A nanobody against an HTH merR-type domain-containing protein

A proline at the start of a helix, with three binder side chains gathered around it, marked this site on an HTH merR-type domain-containing protein from unclassified Planctomycetaceae. Nothing was assayed: every structure and every effect on binding was a model's prediction.

Target sequence: MPQEPLLTTEQLAEALKIPETLIRSFRDQGLLPPVAASPEADSSEPRYMRSEVVRSLRQHPEAMDAIRQAMRQS

Starting nanobody: QVQLQESGGGLVQAGGSLRLSCAASGSLSSLNNLGWYRQAPGKLRELVAAITSTGNTLYADSVKGRFTISRDNAKNTVYLQMNSLKAEDTAVYYCNAMYFGDDIVEEYWGQGTQVTVSS

In silico complex, binder last:
Amino acid sequence: MPQEPLLTTEQLAEALKIPETLIRSFRDQGLLPPVAASPEADSSEPRYMRSEVVRSLRQHPEAMDAIRQAMRQS
Amino acid sequence: QVQLQESGGGLVQAGGSLRLSCAASGSLSSLNNLGWYRQAPGKLRELVAAITSTGNTLYADSVKGRFTISRDNAKNTVYLQMNSLKAEDTAVYYCNAMYFGDDIVEEYWGQGTQVTVSS
């Protein structure tokens, strides 16, 4: 089975179509899932599974409100 | 496609209570976030309360302990119980629903219901 790619915060922003600054804010607030285990994913560049990020953010109403506000920005 | 209709607004004396309802034309169980926002004259629309599909809630600091959001998926309805009302709570209250998926974000708004708190 092909595995889902592991994404940096910049790659998550591109994939989810939300600003990277918002994803970094979610990370700093503890709203992202645990960093995916990987030999390449040491402390300097954490990586995540997109599907786990979406599932985690859906559980946090503050994240959903922030995403809603960001999508209204032109 | 979801359509939202608020009800339960009106005029109430300070210290009183109101219960707002938001009826949905589609299933609420597929929506990730339901919420109430309000806008007073001359102010920006602000979050009042939100609830996720898993039941997690968020409240604005100004309403904590006084307002309670709930959802009833069987009735396709979200509620805002507003107690100990203050003049500062006077606003148009809007219901909002949101879907957050793999590559799409959608939101839906009701038309709003006026709440007026007299002193």

Numbering was sequential along each chain, not by an antibody scheme. The proline, target P61, met CDR2, while CDR3 covered the target's nonpolar V54, L57, M64, I67 and M71, bordered by R50, R58 and R68. Each trial modified the template, meaning the best design so far.

Trial 1 made T52I+D103K. Binder T52, in CDR2, rested on target P61, and D103, in CDR3, grazed target K17 and R50. The predicted outcome was a large loss of affinity. No reliable pose emerged. Isoleucine may have crowded the proline, or lysine may have been repelled by its basic neighbours.

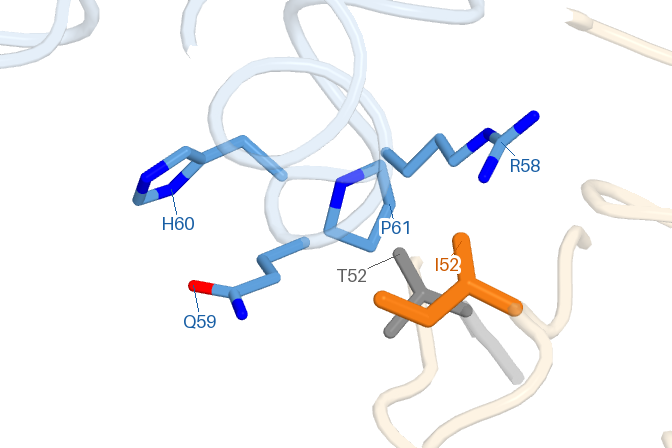
T52I beside target R58, Q59, H60 and P61, with the old side chain gray, the new one orange and target residues blue. Each close-up shows one of several predicted models, with close polar atoms joined by dashes; the text counts only contacts that most of the models share.

Trial 2 made N33W+F100Y+D103Q. Besides the peripheral D103, it altered CDR1's N33, which touched target M64, and CDR3's F100, which lay against target V54, L57, M64 and I67. Put simply, the binder was predicted to stick far less tightly. It could not be placed confidently, perhaps because the nonpolar patch had no room for an indole or no partner for a hydroxyl.

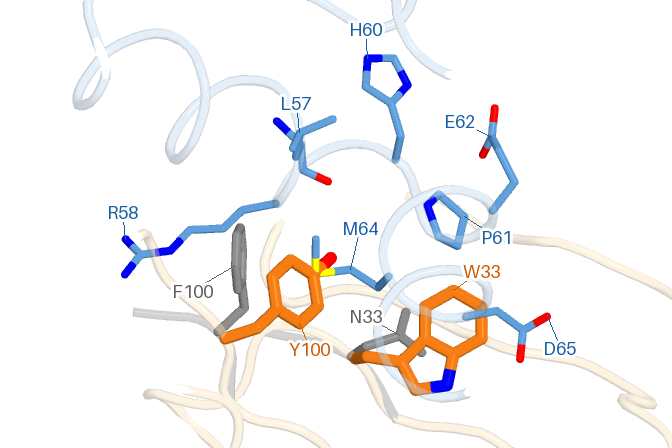
F100Y and N33W, laid onto the template's pose, near target L57, R58, P61 and M64.

Trial 3 made N32R+T57I+L58F. Binder N32 contacted target R58; in CDR2, T57 brushed target P61, and L58 covered P61 and E62. Under these substitutions, predicted affinity moved downward. The pose became uncertain, and repulsion between two arginines was one possible cause.

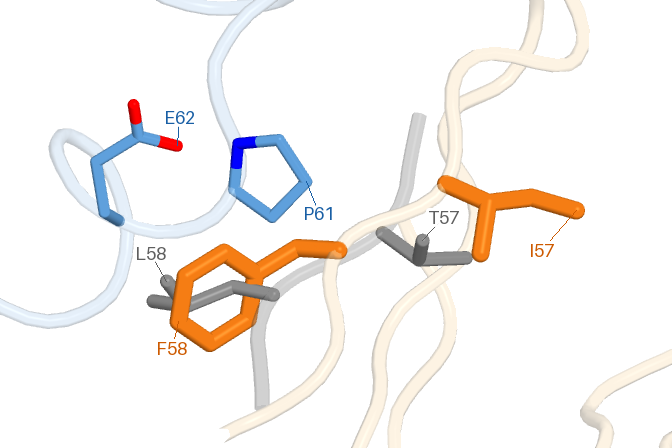
L58F and T57I beside target P61 and E62.

Trial 4, T57L+N96Q, changed two marginal contacts, binder T57 with target P61 and CDR3's N96 with target R68. The model suggested that this left affinity far lower than before. It offered no dependable pose, and such faint original contacts did not explain the drop.

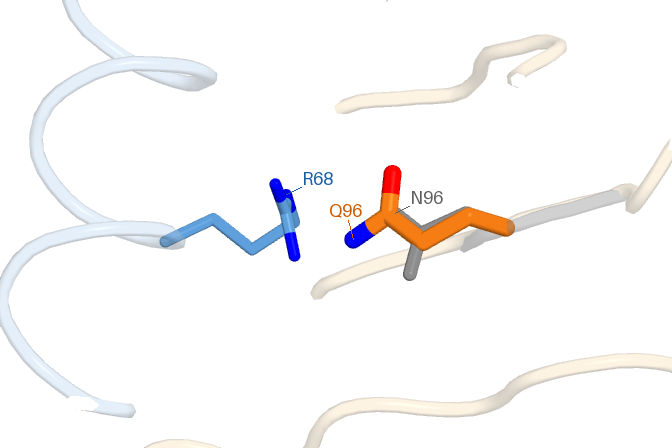
N96Q, laid onto the template's pose, near target R68.

Trial 5 made T52P+T54N+Y99F. Binder T52 sat on target P61, while binder T54 and Y99 skimmed target Q59 and R58, respectively. The computed verdict was a greatly impaired binder. No clear placement resulted; proline, which restricts the backbone, may have distorted CDR2.

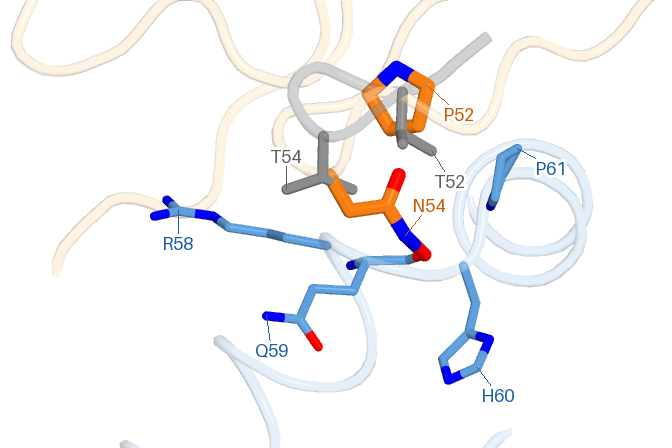
T52P and T54N beside target R58, Q59, H60 and P61.

Trial 6 made F100L alone. Binder F100 occupied the nonpolar patch, with its backbone hydrogen-bonded to target R58. The predicted outcome was a gain of affinity, and the variant became the template. Leucine kept that bond and the contacts with target V54, L57 and M64, trading I67 for packing against R58. Binder E107 lost its salt bridge to target R68. The smaller aliphatic side chain presumably fitted well enough to outweigh those losses.

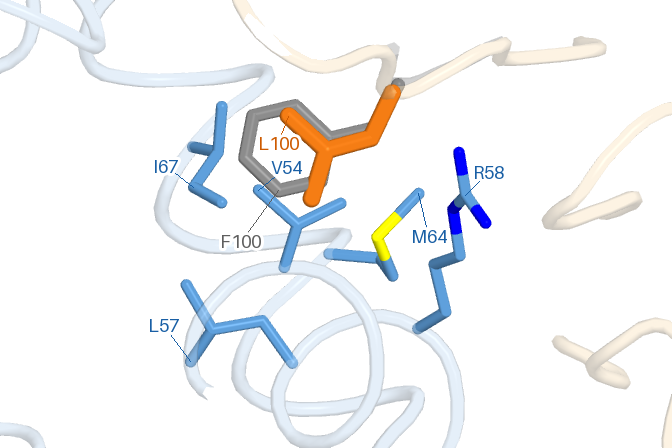
F100L among target V54, L57, R58, M64 and I67.

Trial 7 made N56T+L58A+D103F. Binder N56 hydrogen-bonded to the target's Q59 backbone and, with L58, flanked target P61; D103 lay loosely by target A15 and R50. Put simply, the variant was expected to hold on much more weakly. Its position was unresolved. The shorter CDR2 side chains may have given up the hydrogen bond and uncovered the proline.

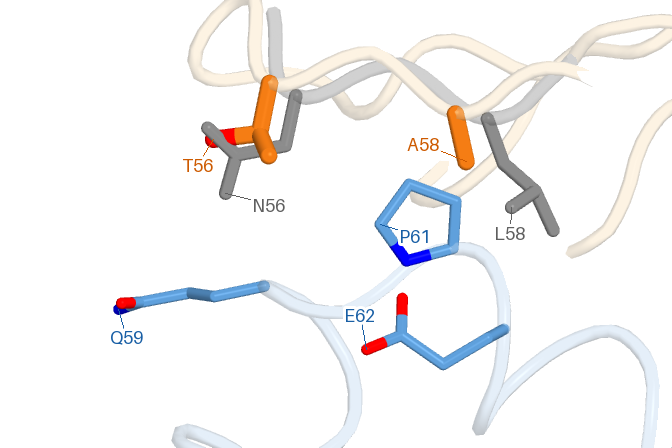
N56T and L58A beside target Q59, P61 and E62.

Trial 8 made L58R+N96L+D103E. Binder L58 leaned on target P61 and E62, N96 scarcely reached target R68, and D103 remained at the rim. With these substitutions, modelled affinity moved sharply downward. No trustworthy complex emerged. Any attraction between the new arginine and target E62 may have been a poor exchange for leucine's packing.

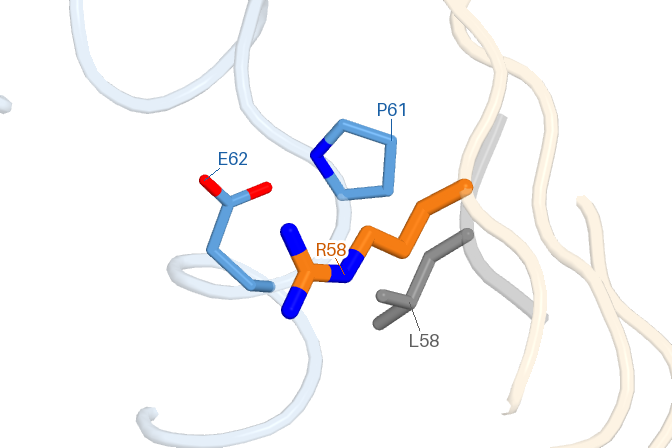
Binder substitution L58R beside target P61 and E62.

Trial 9 made N33T+T54V+T57I. Binder N33 met target M64, while T54 and T57 only grazed target Q59 and P61. The model suggested that affinity ended higher than before, and all three substitutions were carried forward. Binder T33 kept the methionine contact, the new valine settled against target Q59, and I57 stayed marginal.

Target R58 gained packing from binder L31 and T52 but lost it from N32 and L100. Binder V105 left target I67, and binder R45 came near the like-charged target R72. A snugger fit around target R58 and Q59 may have helped, though no single substitution could be credited.

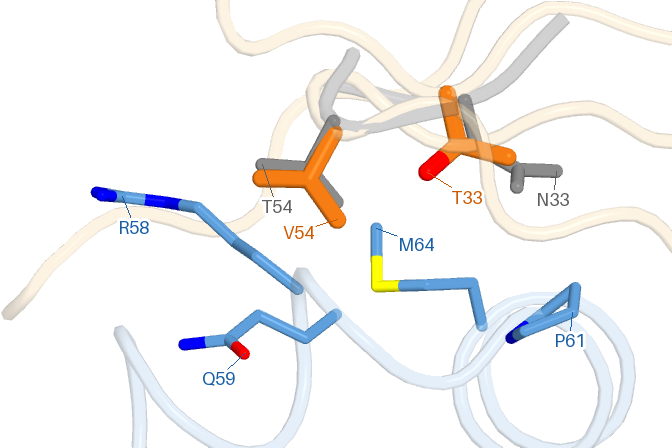
N33T and T54V near target R58, Q59, P61 and M64.

Trial 10 made M98F+D102L in CDR3. M98 lay against target M64, I67 and R68, and the D102 backbone hydrogen-bonded to target R50. The predicted outcome was a gain of affinity, and both substitutions entered the template. F98 kept the same partners, L102 exchanged the hydrogen bond for packing on target R50, S51 and V54, and binder E107 regained its salt bridge. Together they probably buried more nonpolar surface, including the arginines' aliphatic stems.

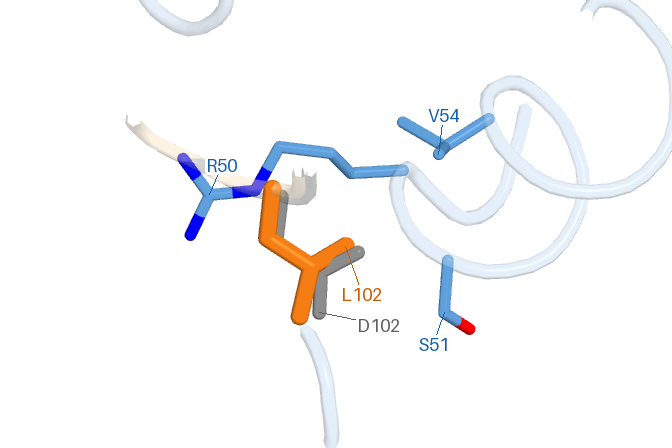
D102L beside target R50, S51 and V54.

Trial 11 made T52V+G101D. Binder T52 now touched the target from R58 through P61, and G101 lay lightly against target L16, V54 and R58. Put simply, the binder was predicted to grip far less tightly. Binder D101 and D103 formed salt bridges to target R58 and R50, and N32 gained packing. However, V52 kept only target Q59 and P61, while binder L100 and L102 lost target L57 and V54, respectively. The new ion pairs apparently could not repay the disturbed fit.

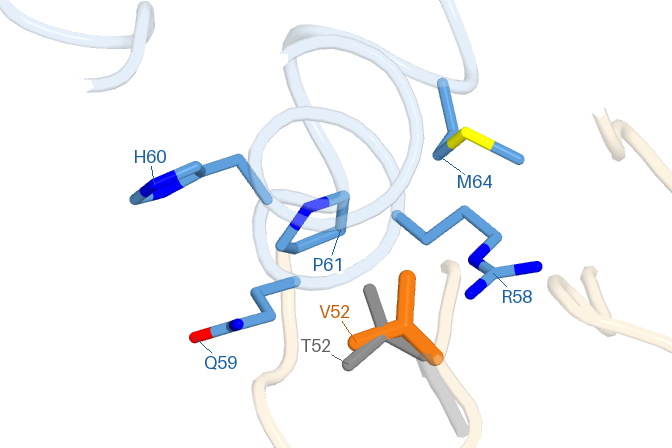
T52V near target R58, Q59, H60, P61 and M64.

Trial 12 made L31E in CDR1, where the leucine's contact with target R58 was by then slight. Under this substitution, predicted affinity hardly moved, and the template stood. Binder E31 and Y99 both packed against that arginine, but no salt bridge appeared, which may explain why the opposite charge brought no benefit.

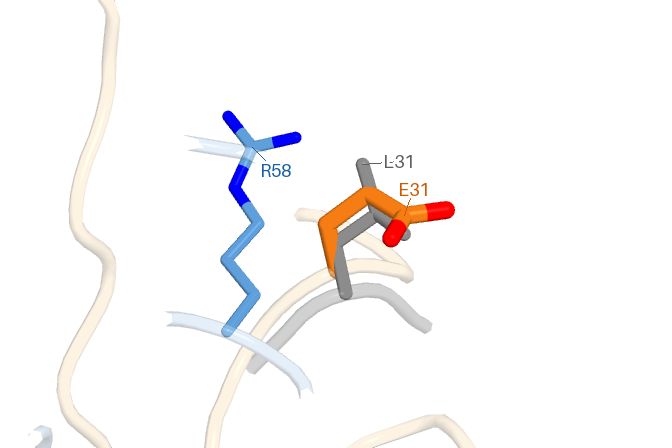
L31E beside target R58.

Trial 13 made N56D+N96Q+G101F. Binder N56 engaged target P61 and the Q59 backbone, N96 brushed target R68, and G101 bordered target L16, V54 and R58. The model suggested that affinity was left much lower, and it found no convincing pose. Aspartate could not donate a hydrogen bond as asparagine did, and phenylalanine may not have fitted in glycine's place; either might have contributed.

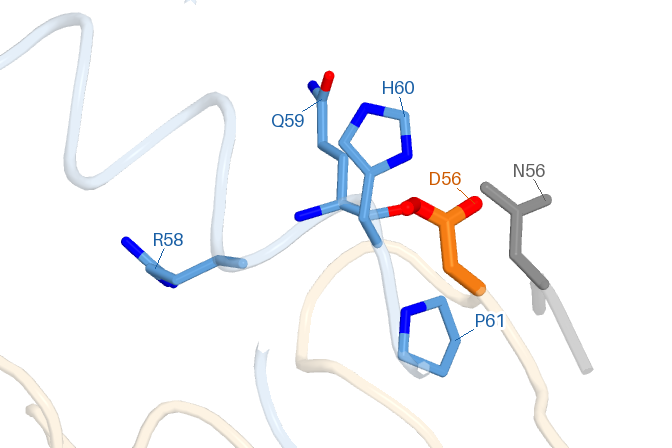
N56D beside target R58, Q59, H60 and P61.

Trial 14 made I104T+E106D, at CDR3 positions without lasting target contact. The computed verdict was a roughly equivalent binder, and the template was kept. Neither new residue engaged the target, which probably accounted for the indifference.

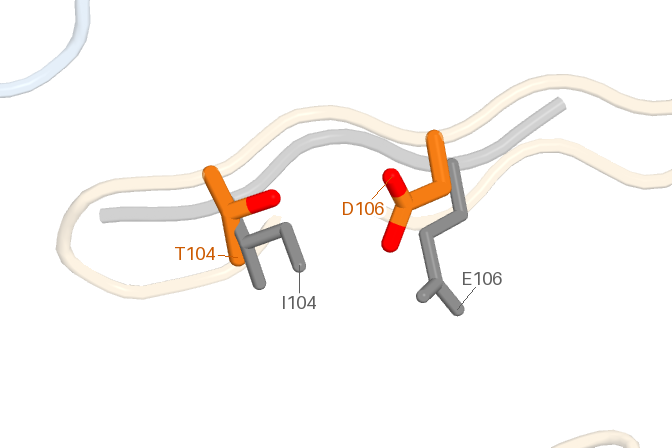
I104T and E106D, with no target residue close enough to be drawn.

Trial 15 made F98W+Y99N+L102G. Binder F98 rested on target M64, I67 and R68, Y99 hydrogen-bonded to target R58, and L102 covered target R50, S51 and V54. The predicted outcome was a large loss of affinity. W98 and N99 retained their predecessors' partners, but G102 offered only a backbone hydrogen bond to target R50, which also gained a salt bridge from binder D103. Lost leucine packing was a likely cause, though it was not isolated.

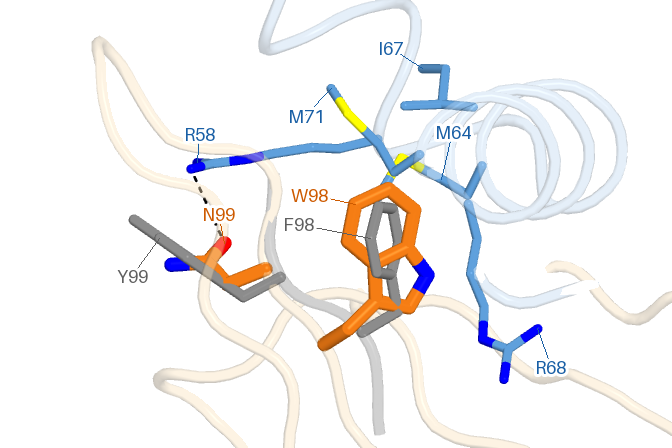
F98W and Y99N near target R58, M64, I67, R68 and M71.

Trial 16 made T33I+N56E+F98Y. Binder T33 and F98 shared target M64, F98 also reached target I67 and R68, and N56 held the target's Q59 backbone. Put simply, the variant was expected to stick far more loosely. Its pose was undetermined. Larger side chains may have crowded the methionine, or glutamate may have forfeited the hydrogen bond.

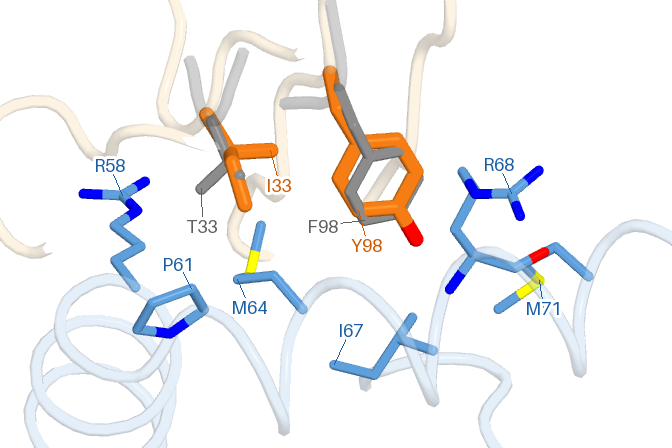
F98Y and T33I near target R58, P61, M64, I67 and R68.

The best design was the template from trial 10, carrying N33T+T54V+T57I+M98F+F100L+D102L. It was predicted to be a far better binder than the start, with moderate confidence in its modelled interface.

Final nanobody: QVQLQESGGGLVQAGGSLRLSCAASGSLSSLNTLGWYRQAPGKLRELVAAITSVGNILYADSVKGRFTISRDNAKNTVYLQMNSLKAEDTAVYYCNAFYLGLDIVEEYWGQGTQVTVSS

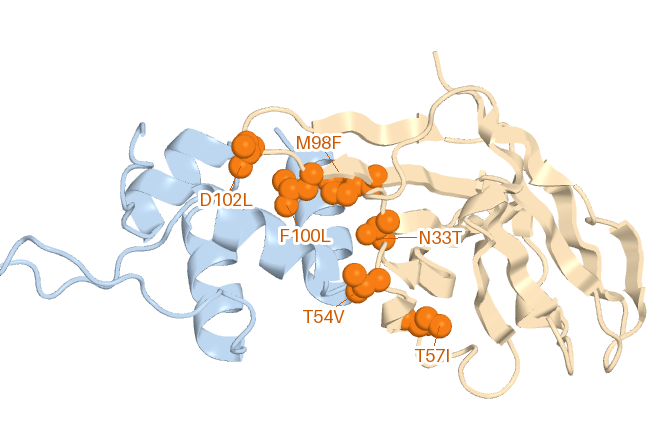
The final complex, with the target pale blue, the binder pale orange and side chains that differ from the start as orange spheres.

The predictions favored nonpolar CDR3 side chains on the target's helices: phenylalanine at binder position 98 and leucines at 100 and 102, of which only F100L was tested alone. Around target P61 and M64, they favored binder T33, T52, V54, L58 and the hydrogen-bonding amide of N56. Polar anchors completed the interface, with binder Y99 and the L100 backbone bonding to target R58, framework Y37 to target D65 and R68, and binder E107 pairing with that same R68, on which W109 packed.

The predictions disfavored variants that replaced binder T52, N56, L58, N96, G101 or D103, added bulk at 33, or put tyrosine or tryptophan at 98, although all these changes came in combinations. On this arginine-rich site, they favored preserving close nonpolar packing over adding salt bridges at its expense.